Side chains at the interface of a minibinder and a DinB-like protein

The starting design is a helical minibinder of 73 residues, modelled against a bacterial DinB-like domain-containing protein. All structures and binding effects here are computed, not measured.

Target sequence: MQNPKPEVWLRGPIPEIPALLQPAAHALLQSCEEIERYLIDFPQDKLWTKVAGRASVGFHLQHITGVLDRMMSYARAESLSEEQFSYLSKEGQADEGRTVTQLVSAFQEKTQEALSLFKTLDEDTLREVRSVGRKKLPSTTLGLLFHAAEHSQRHVGQLLVTKSVLIPPKH

Starting design: QNPYSPLIDADYDEMMRLAGDDEAAREAVRRFLRDYEGGFFDDVSEALNNALAPVGDTPAANAIKDFVLEIVL

In silico complex, binder last:
Amino acid sequence: MQNPKPEVWLRGPIPEIPALLQPAAHALLQSCEEIERYLIDFPQDKLWTKVAGRASVGFHLQHITGVLDRMMSYARAESLSEEQFSYLSKEGQADEGRTVTQLVSAFQEKTQEALSLFKTLDEDTLREVRSVGRKKLPSTTLGLLFHAAEHSQRHVGQLLVTKSVLIPPKH
Amino acid sequence: QNPYSPLIDADYDEMMRLAGDDEAAREAVRRFLRDYEGGFFDDVSEALNNALAPVGDTPAANAIKDFVLEIVL
Repeated sequence: MQNPKPEVWLRGPIPEIPALLQPAAHALLQSCEEIERYLIDFPQDKLWTKVAGRASVGFHLQHITGVLDRMMSYARAESLSEEQFSYLSKEGQADEGRTVTQLVSAFQEKTQEALSLFKTLDEDTLREVRSVGRKKLPSTTLGLLFHAAEHSQRHVGQLLVTKSVLIPPKH
Repeated sequence: QNPYSPLIDADYDEMMRLAGDDEAAREAVRRFLRDYEGGFFDDVSEALNNALAPVGDTPAANAIKDFVLEIVL
């Protein structure tokens, strides 16, 4: 029998991560736990199924990994690589060679990369101005990293509803 | 309407130019405009890939996708 543990935001600070990034780190880790739990035994043949013309479970998993990866590059004041543009252009295309587990693991691994980045940042760096895209829309280092975390939770919430429609609970 | 869209009318004109005489690609641009600017999708990547899915992997579809994604990301 397992005792429930609190959500990540109630588990205290993560060592070496700046106080300003603790909320983002907690949200990313919560997203990791939720996708792993929500998708236990999720059937591979429904991974790319759309509900109501909206994104599939597979899209949500690809997208949260891609957004986190891209926001980390922008937080470092870098341009996107050709590989990152290629990934972005393929989000939502069925990838029959990828399993549910591989997509979940990809986000978990990208989250560990993000936590490693967070440990290198100080408060002055977190307040620095950053730009997004060709139109140079304004943000900050902190803003980009928080957006990646918030955006992952938004998509995990949609993923849960999409999964629940595809695999309804029994009554 | 989608108040968060960074795209302007000139961007949609360029997408139509990239579609050229490809009827399926032109219809995909109209579908993308309706769905993304109309607010059915809050995520540009989702809206774009959904609109282009019926066109498949053609030069026009890829050019349109690359153009939009390079603008917004």

The binder sits on the target mainly through a loop and the two helices that follow it. In the loop, F40 and F41 rest against target R54, and D43 hydrogen-bonds to target H63 and H151. In helix 3, E46 and N49 bond to the target backbone at A55 and E91, respectively. Helix 4 lies along target F85, L88 and S89 and reaches target R134 and K135, while the terminal L73 meets target Y74. From helix 1, D11 adds a salt bridge to target K135.

Each step makes one or two substitutions in the template, meaning the best binder so far, and is judged against it.

The first step is K65S, which according to the structural model increases binding to the target. The lysine in helix 4 lies against target S89 and bonds to its backbone, whereas serine only grazes that residue. Meanwhile, binder N49 gains a hydrogen bond to the backbone of target L88. A shorter side chain may let the neighbouring helix settle better. S65 is carried forward.

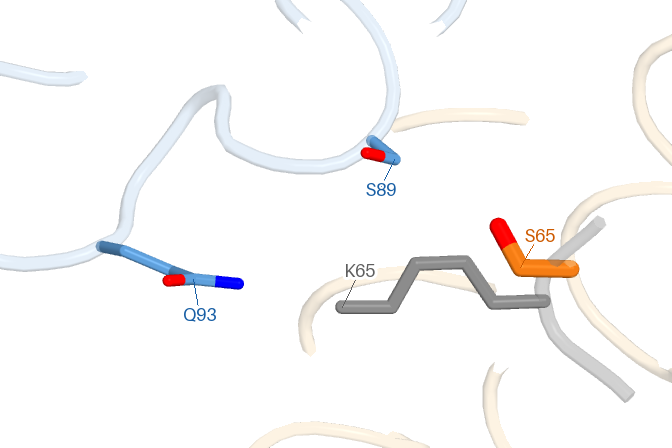
K65S beside target S89 and Q93, with the old side chain gray, the new one orange and target residues blue. These views use one predicted model apiece and draw its polar contacts as dashes; some don't hold up in repeat predictions, and the text doesn't count them.

With L69F, this binder is predicted to grip the target far better. Both side chains lie against target F85, L88 and S89, so the likely advantage is that an aromatic ring covers this largely nonpolar patch more fully. Elsewhere, binder V72 comes to rest on target K135, and binder P6 loses its backbone hydrogen bond to that lysine. F69 joins the template.

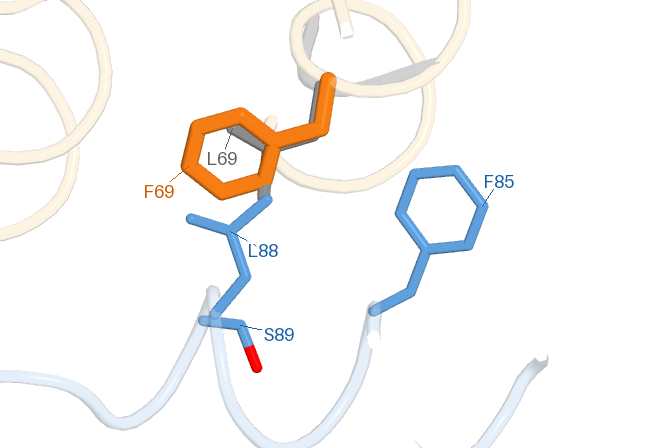
L69F with target F85, L88 and S89.

The L73V variant is expected to leave this binder better able to bind the target. The terminal residue keeps its backbone hydrogen bond to target Y74 and its contact with target L88, but gives up a backbone bond to target G133. Binder S45 now touches target L88 and bonds to target E91, so the benefit may come from a small change in seating. V73 is kept.

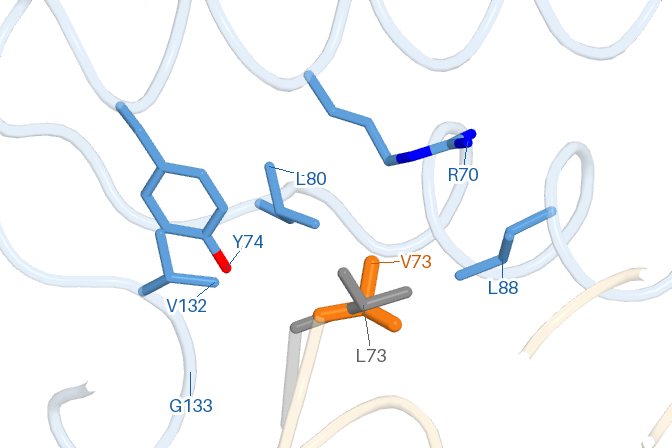
L73V among target residues including Y74, L88 and G133.

The variant combining E70Y and I71N behaves in the model as a severely compromised binder. In the template, E70 forms a salt bridge with target R134 and leans on target F85, while I71 lies against target R134 and K135 and bonds to their backbone. The variant cannot be placed reliably, so its contacts are unknown, and neither substitution can be blamed alone. Both are dropped.

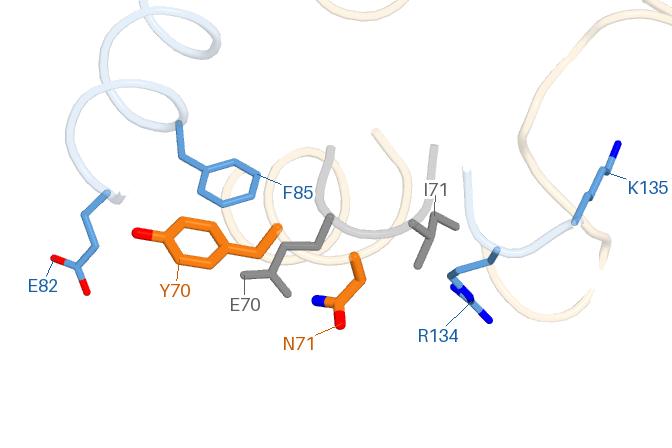
E70Y and I71N with target E82, F85, R134 and K135.

According to the structural model, E46D greatly decreases binding. Glutamate rests on target A55 and F59 and accepts a hydrogen bond from the A55 backbone. Aspartate, one methylene shorter, keeps the packing but loses the bond. Distant contacts also shift, including the loss of the backbone bond between binder I71 and target R134, so the cost need not be local. E46 stays.

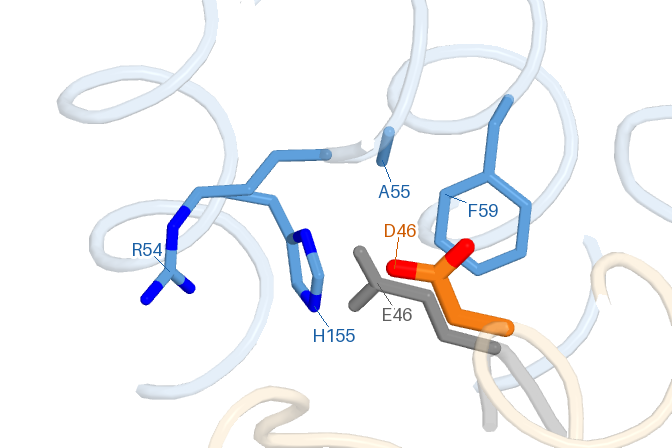
E46D with target R54, A55, F59 and H155.

With N49H, the modelled binder grips the target worse. The asparagine in helix 3 hydrogen-bonds to the backbone of target L88 and E91. Histidine keeps the L88 bond but merely rests against E91, and binder S45 loses its contacts with target H63 and L88. The small amide probably matches this stretch of backbone better than a ring does. The template is unchanged.

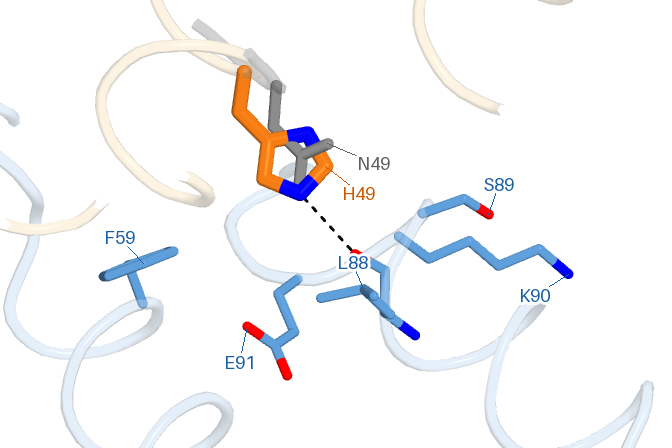
N49H with target F59 and L88 through E91.

The variant carrying E70R and I71L is predicted to be better able to bind the target. Reversing the charge at position 70 exchanges a salt bridge with target R134 for one with target E82, while contact with target F85 persists. Leucine at 71 keeps the backbone bonds to target R134 and K135, though it packs against K135 alone, and binder P6 regains its bond to that lysine. The new salt bridge is a plausible contributor, but neither change is tested separately. Both enter the template.

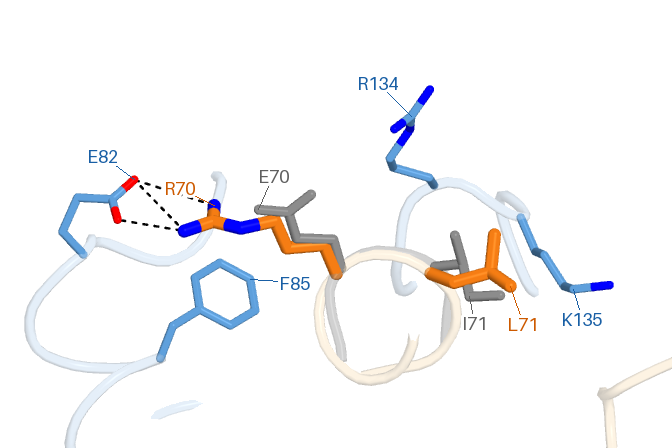
E70R and I71L with target E82, F85, R134 and K135.

Variant N49F behaves in the calculation as a much poorer binder. A phenylalanine side chain cannot replace the amide's hydrogen bonds to the backbone of target L88 and E91, and it only brushes E91. Binder S45 also loses its bonds to target H63 and E91. This site appears to reward polar contacts over nonpolar bulk, and N49 remains.

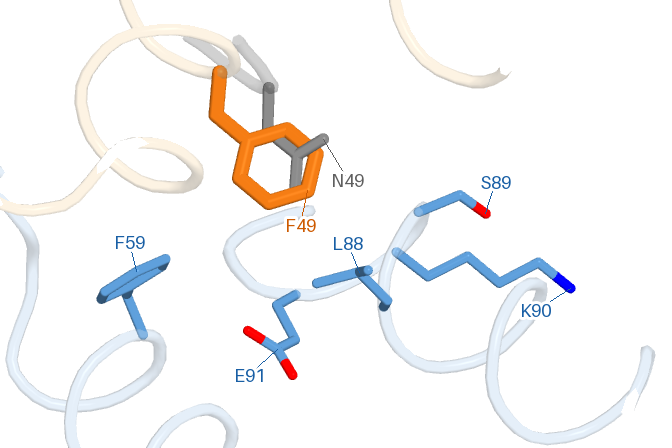
N49F with target F59 and L88 through E91.

According to the structural model, F69N sharply decreases binding. Where the ring spans target F85, L88 and S89, asparagine reaches only L88, and the salt bridge from binder D11 to target K135 is among the other losses. Phenylalanine thus outranks both leucine and asparagine, suggesting that this patch needs a broad hydrophobic partner. F69 is retained.

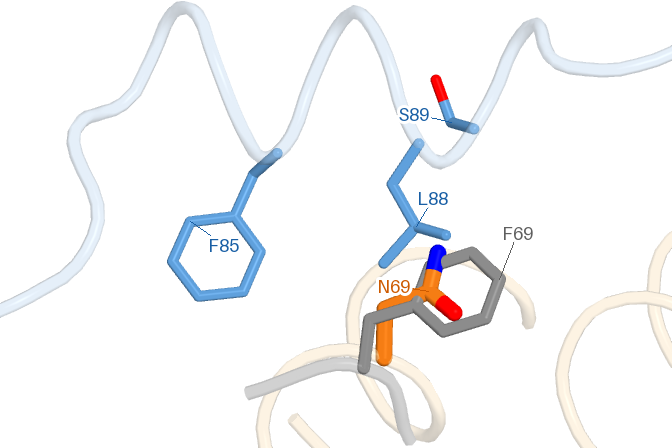
F69N with target F85, L88 and S89.

With V72Y and V73Q together, this binder is expected to grip the target far worse. Tyrosine gives up the packing of V72 on target K135 and hardly meets target Y74 and G133. Glutamine finds new contacts, including a hydrogen bond to target S79, but position 73 loses its bond to target Y74 and its hold on target L88. Binder P6 and D11 also release target K135. New contacts need not repay those they displace, although the cost cannot be divided between these substitutions. Neither is kept.

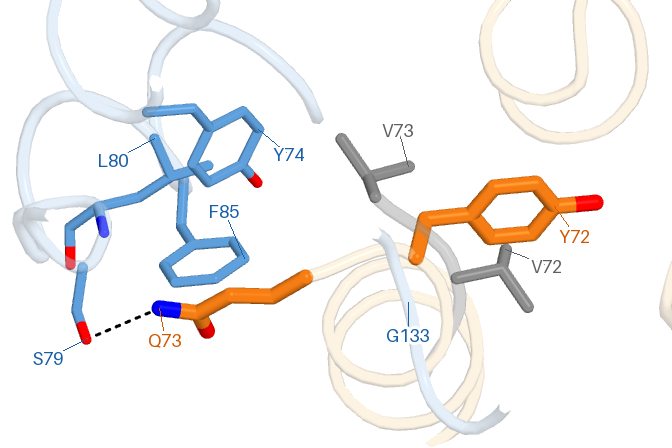
V72Y and V73Q with target Y74, S79, L80, F85 and G133, the old binder laid onto the new pose.

The F40A variant is predicted to leave this binder about as able to bind as before. The loop phenylalanine covers target G53 and R54 and bonds to R54 through its backbone, while alanine scarcely reaches it. However, binder F41 now rests on that arginine, and binder D42 and E46 form salt bridges with it, which may compensate. The template keeps F40.

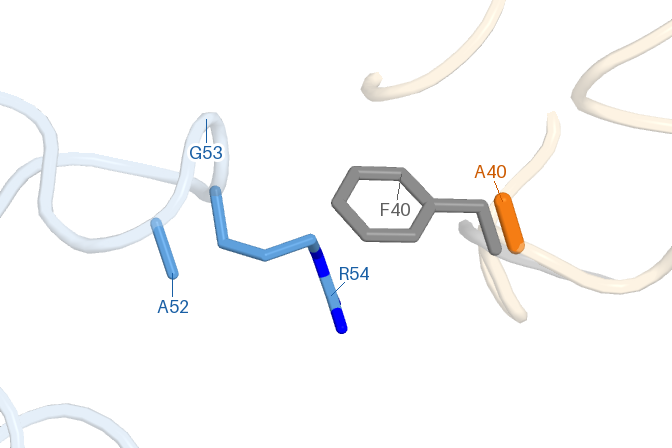
F40A with target A52, G53 and R54.

Variant V73F behaves as a weaker binder in the model. Like valine, phenylalanine touches target L88 and bonds through its backbone to target Y74. Farther away, binder D43 and S45 lose their hydrogen bonds to target H63. Since valine also outranks leucine, extra bulk at the terminus may disturb how the rest of the binder sits. V73 stays.

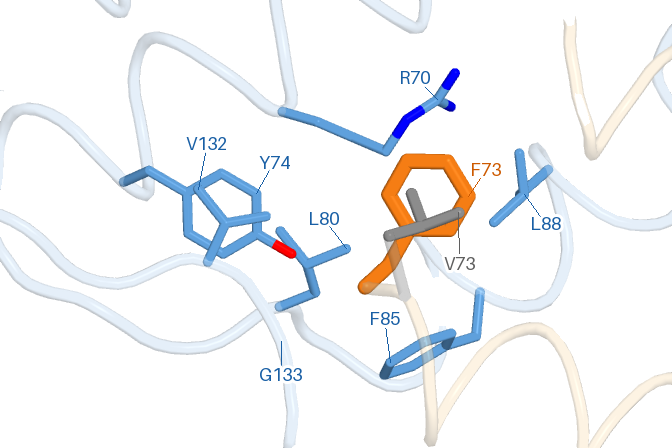
V73F among target residues including Y74, L80, F85 and L88.

E46D is next made in the template that carries R70 and L71, and according to the structural model it leaves binding essentially unaffected. Aspartate keeps contact with target F59 but loses both the packing and the hydrogen bond at target A55. These contacts do not explain why the same substitution costs so much in the earlier template; its effect may depend on the surrounding sequence. E46 is retained.

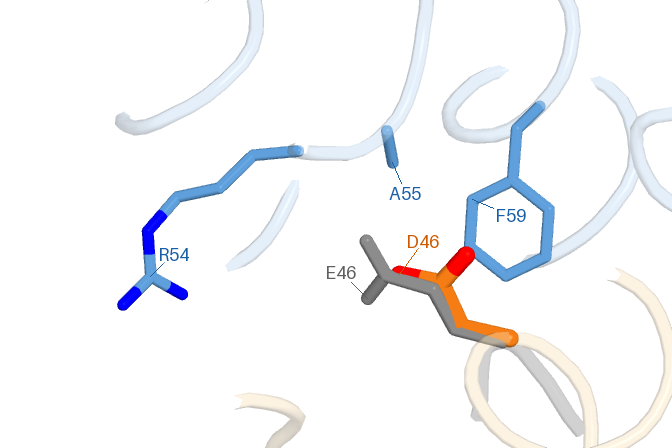
E46D with target R54, A55 and F59.

With S45R, the predicted grip on the target is far worse. The serine in helix 3 hydrogen-bonds to target H63 and E91 and sits against target L88. The model finds no dependable placement for the arginine variant, so it is only an inference that a long, charged side chain cannot fit there. The substitution is set aside.

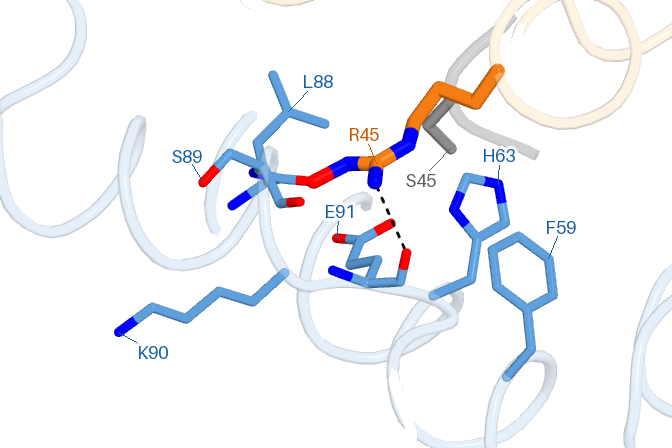
S45R with target F59, H63 and L88 through E91.

The D43S variant is expected to be much less able to bind the target. The loop aspartate hydrogen-bonds to target H63, H151 and H155, whereas serine makes only glancing contact with target F59 and H63. A short, neutral hydroxyl apparently cannot stand in for a carboxylate among these histidines. Binder P6 and D11 also lose their links to target K135. D43 remains.

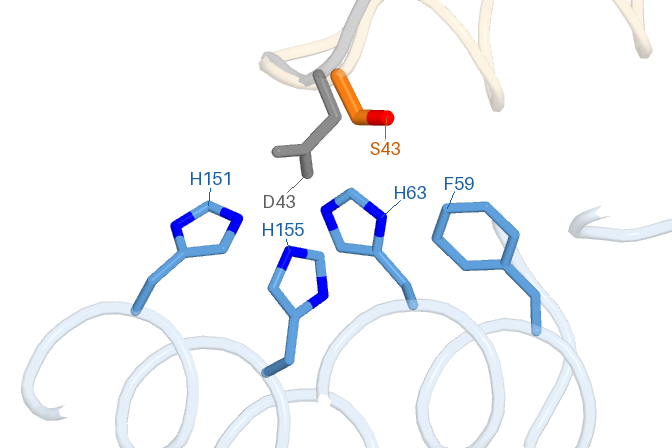
D43S with target F59, H63, H151 and H155.

Variant N49H, repeated in the present template, behaves in the model as a compromised binder. As before, histidine keeps the bond to the backbone of target L88 but not that of E91, and binder S45 loses its bond to target H63. Binder F69 also slips off target S89. The preference for asparagine holds in both backgrounds, and N49 stays.

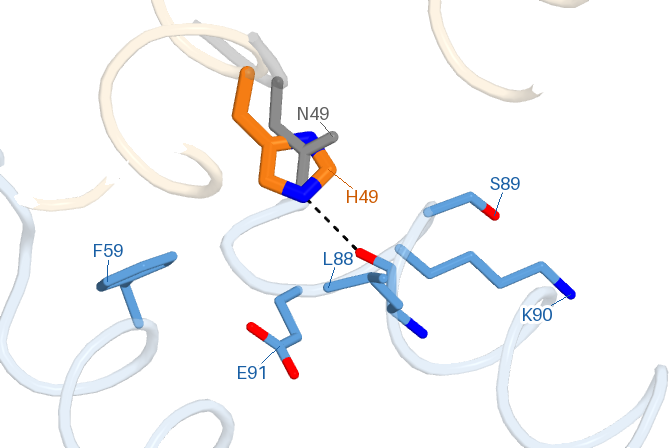
N49H with target F59 and L88 through E91.

The best design overall carries K65S, L69F, E70R, I71L and L73V. It is predicted to bind far better than the start, and its interface is modelled with confidence.

Final design: QNPYSPLIDADYDEMMRLAGDDEAAREAVRRFLRDYEGGFFDDVSEALNNALAPVGDTPAANAISDFVFRLVV

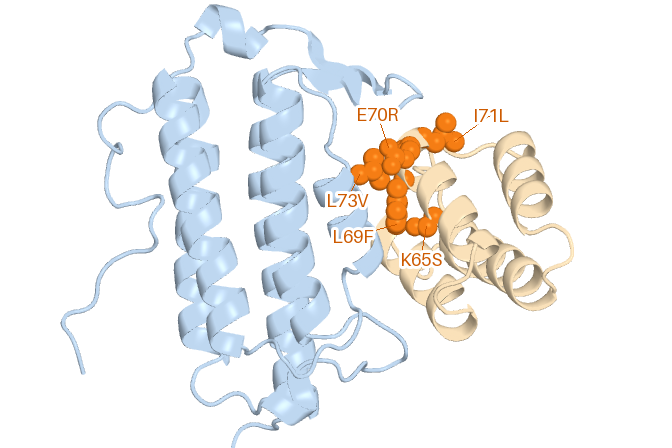
The whole final complex, with the target pale blue, the binder pale orange and side chains that differ from the start as orange spheres.

Against this target, the predictions favor a binder with a compact polar centre: aspartate at 43 facing the target histidines, serine at 45 between target H63 and E91, and asparagine at 49 against the target backbone. Glutamate is the safer choice at 46, while position 40 tolerates losing its ring. Along helix 4 and the terminus, they favor a small serine at 65, a broad aromatic ring at 69 over target F85 and L88, and valine at 73. Arginine at 70, reaching target E82, is favored together with leucine at 71, which joins binder V72 against target K135.

The predictions argue against serine at 43, arginine at 45, rings at 49, a small polar residue at 69 and larger hydrophobic residues at 73. They also disfavor E70Y with I71N and V72Y with V73Q, each judged only as a pair.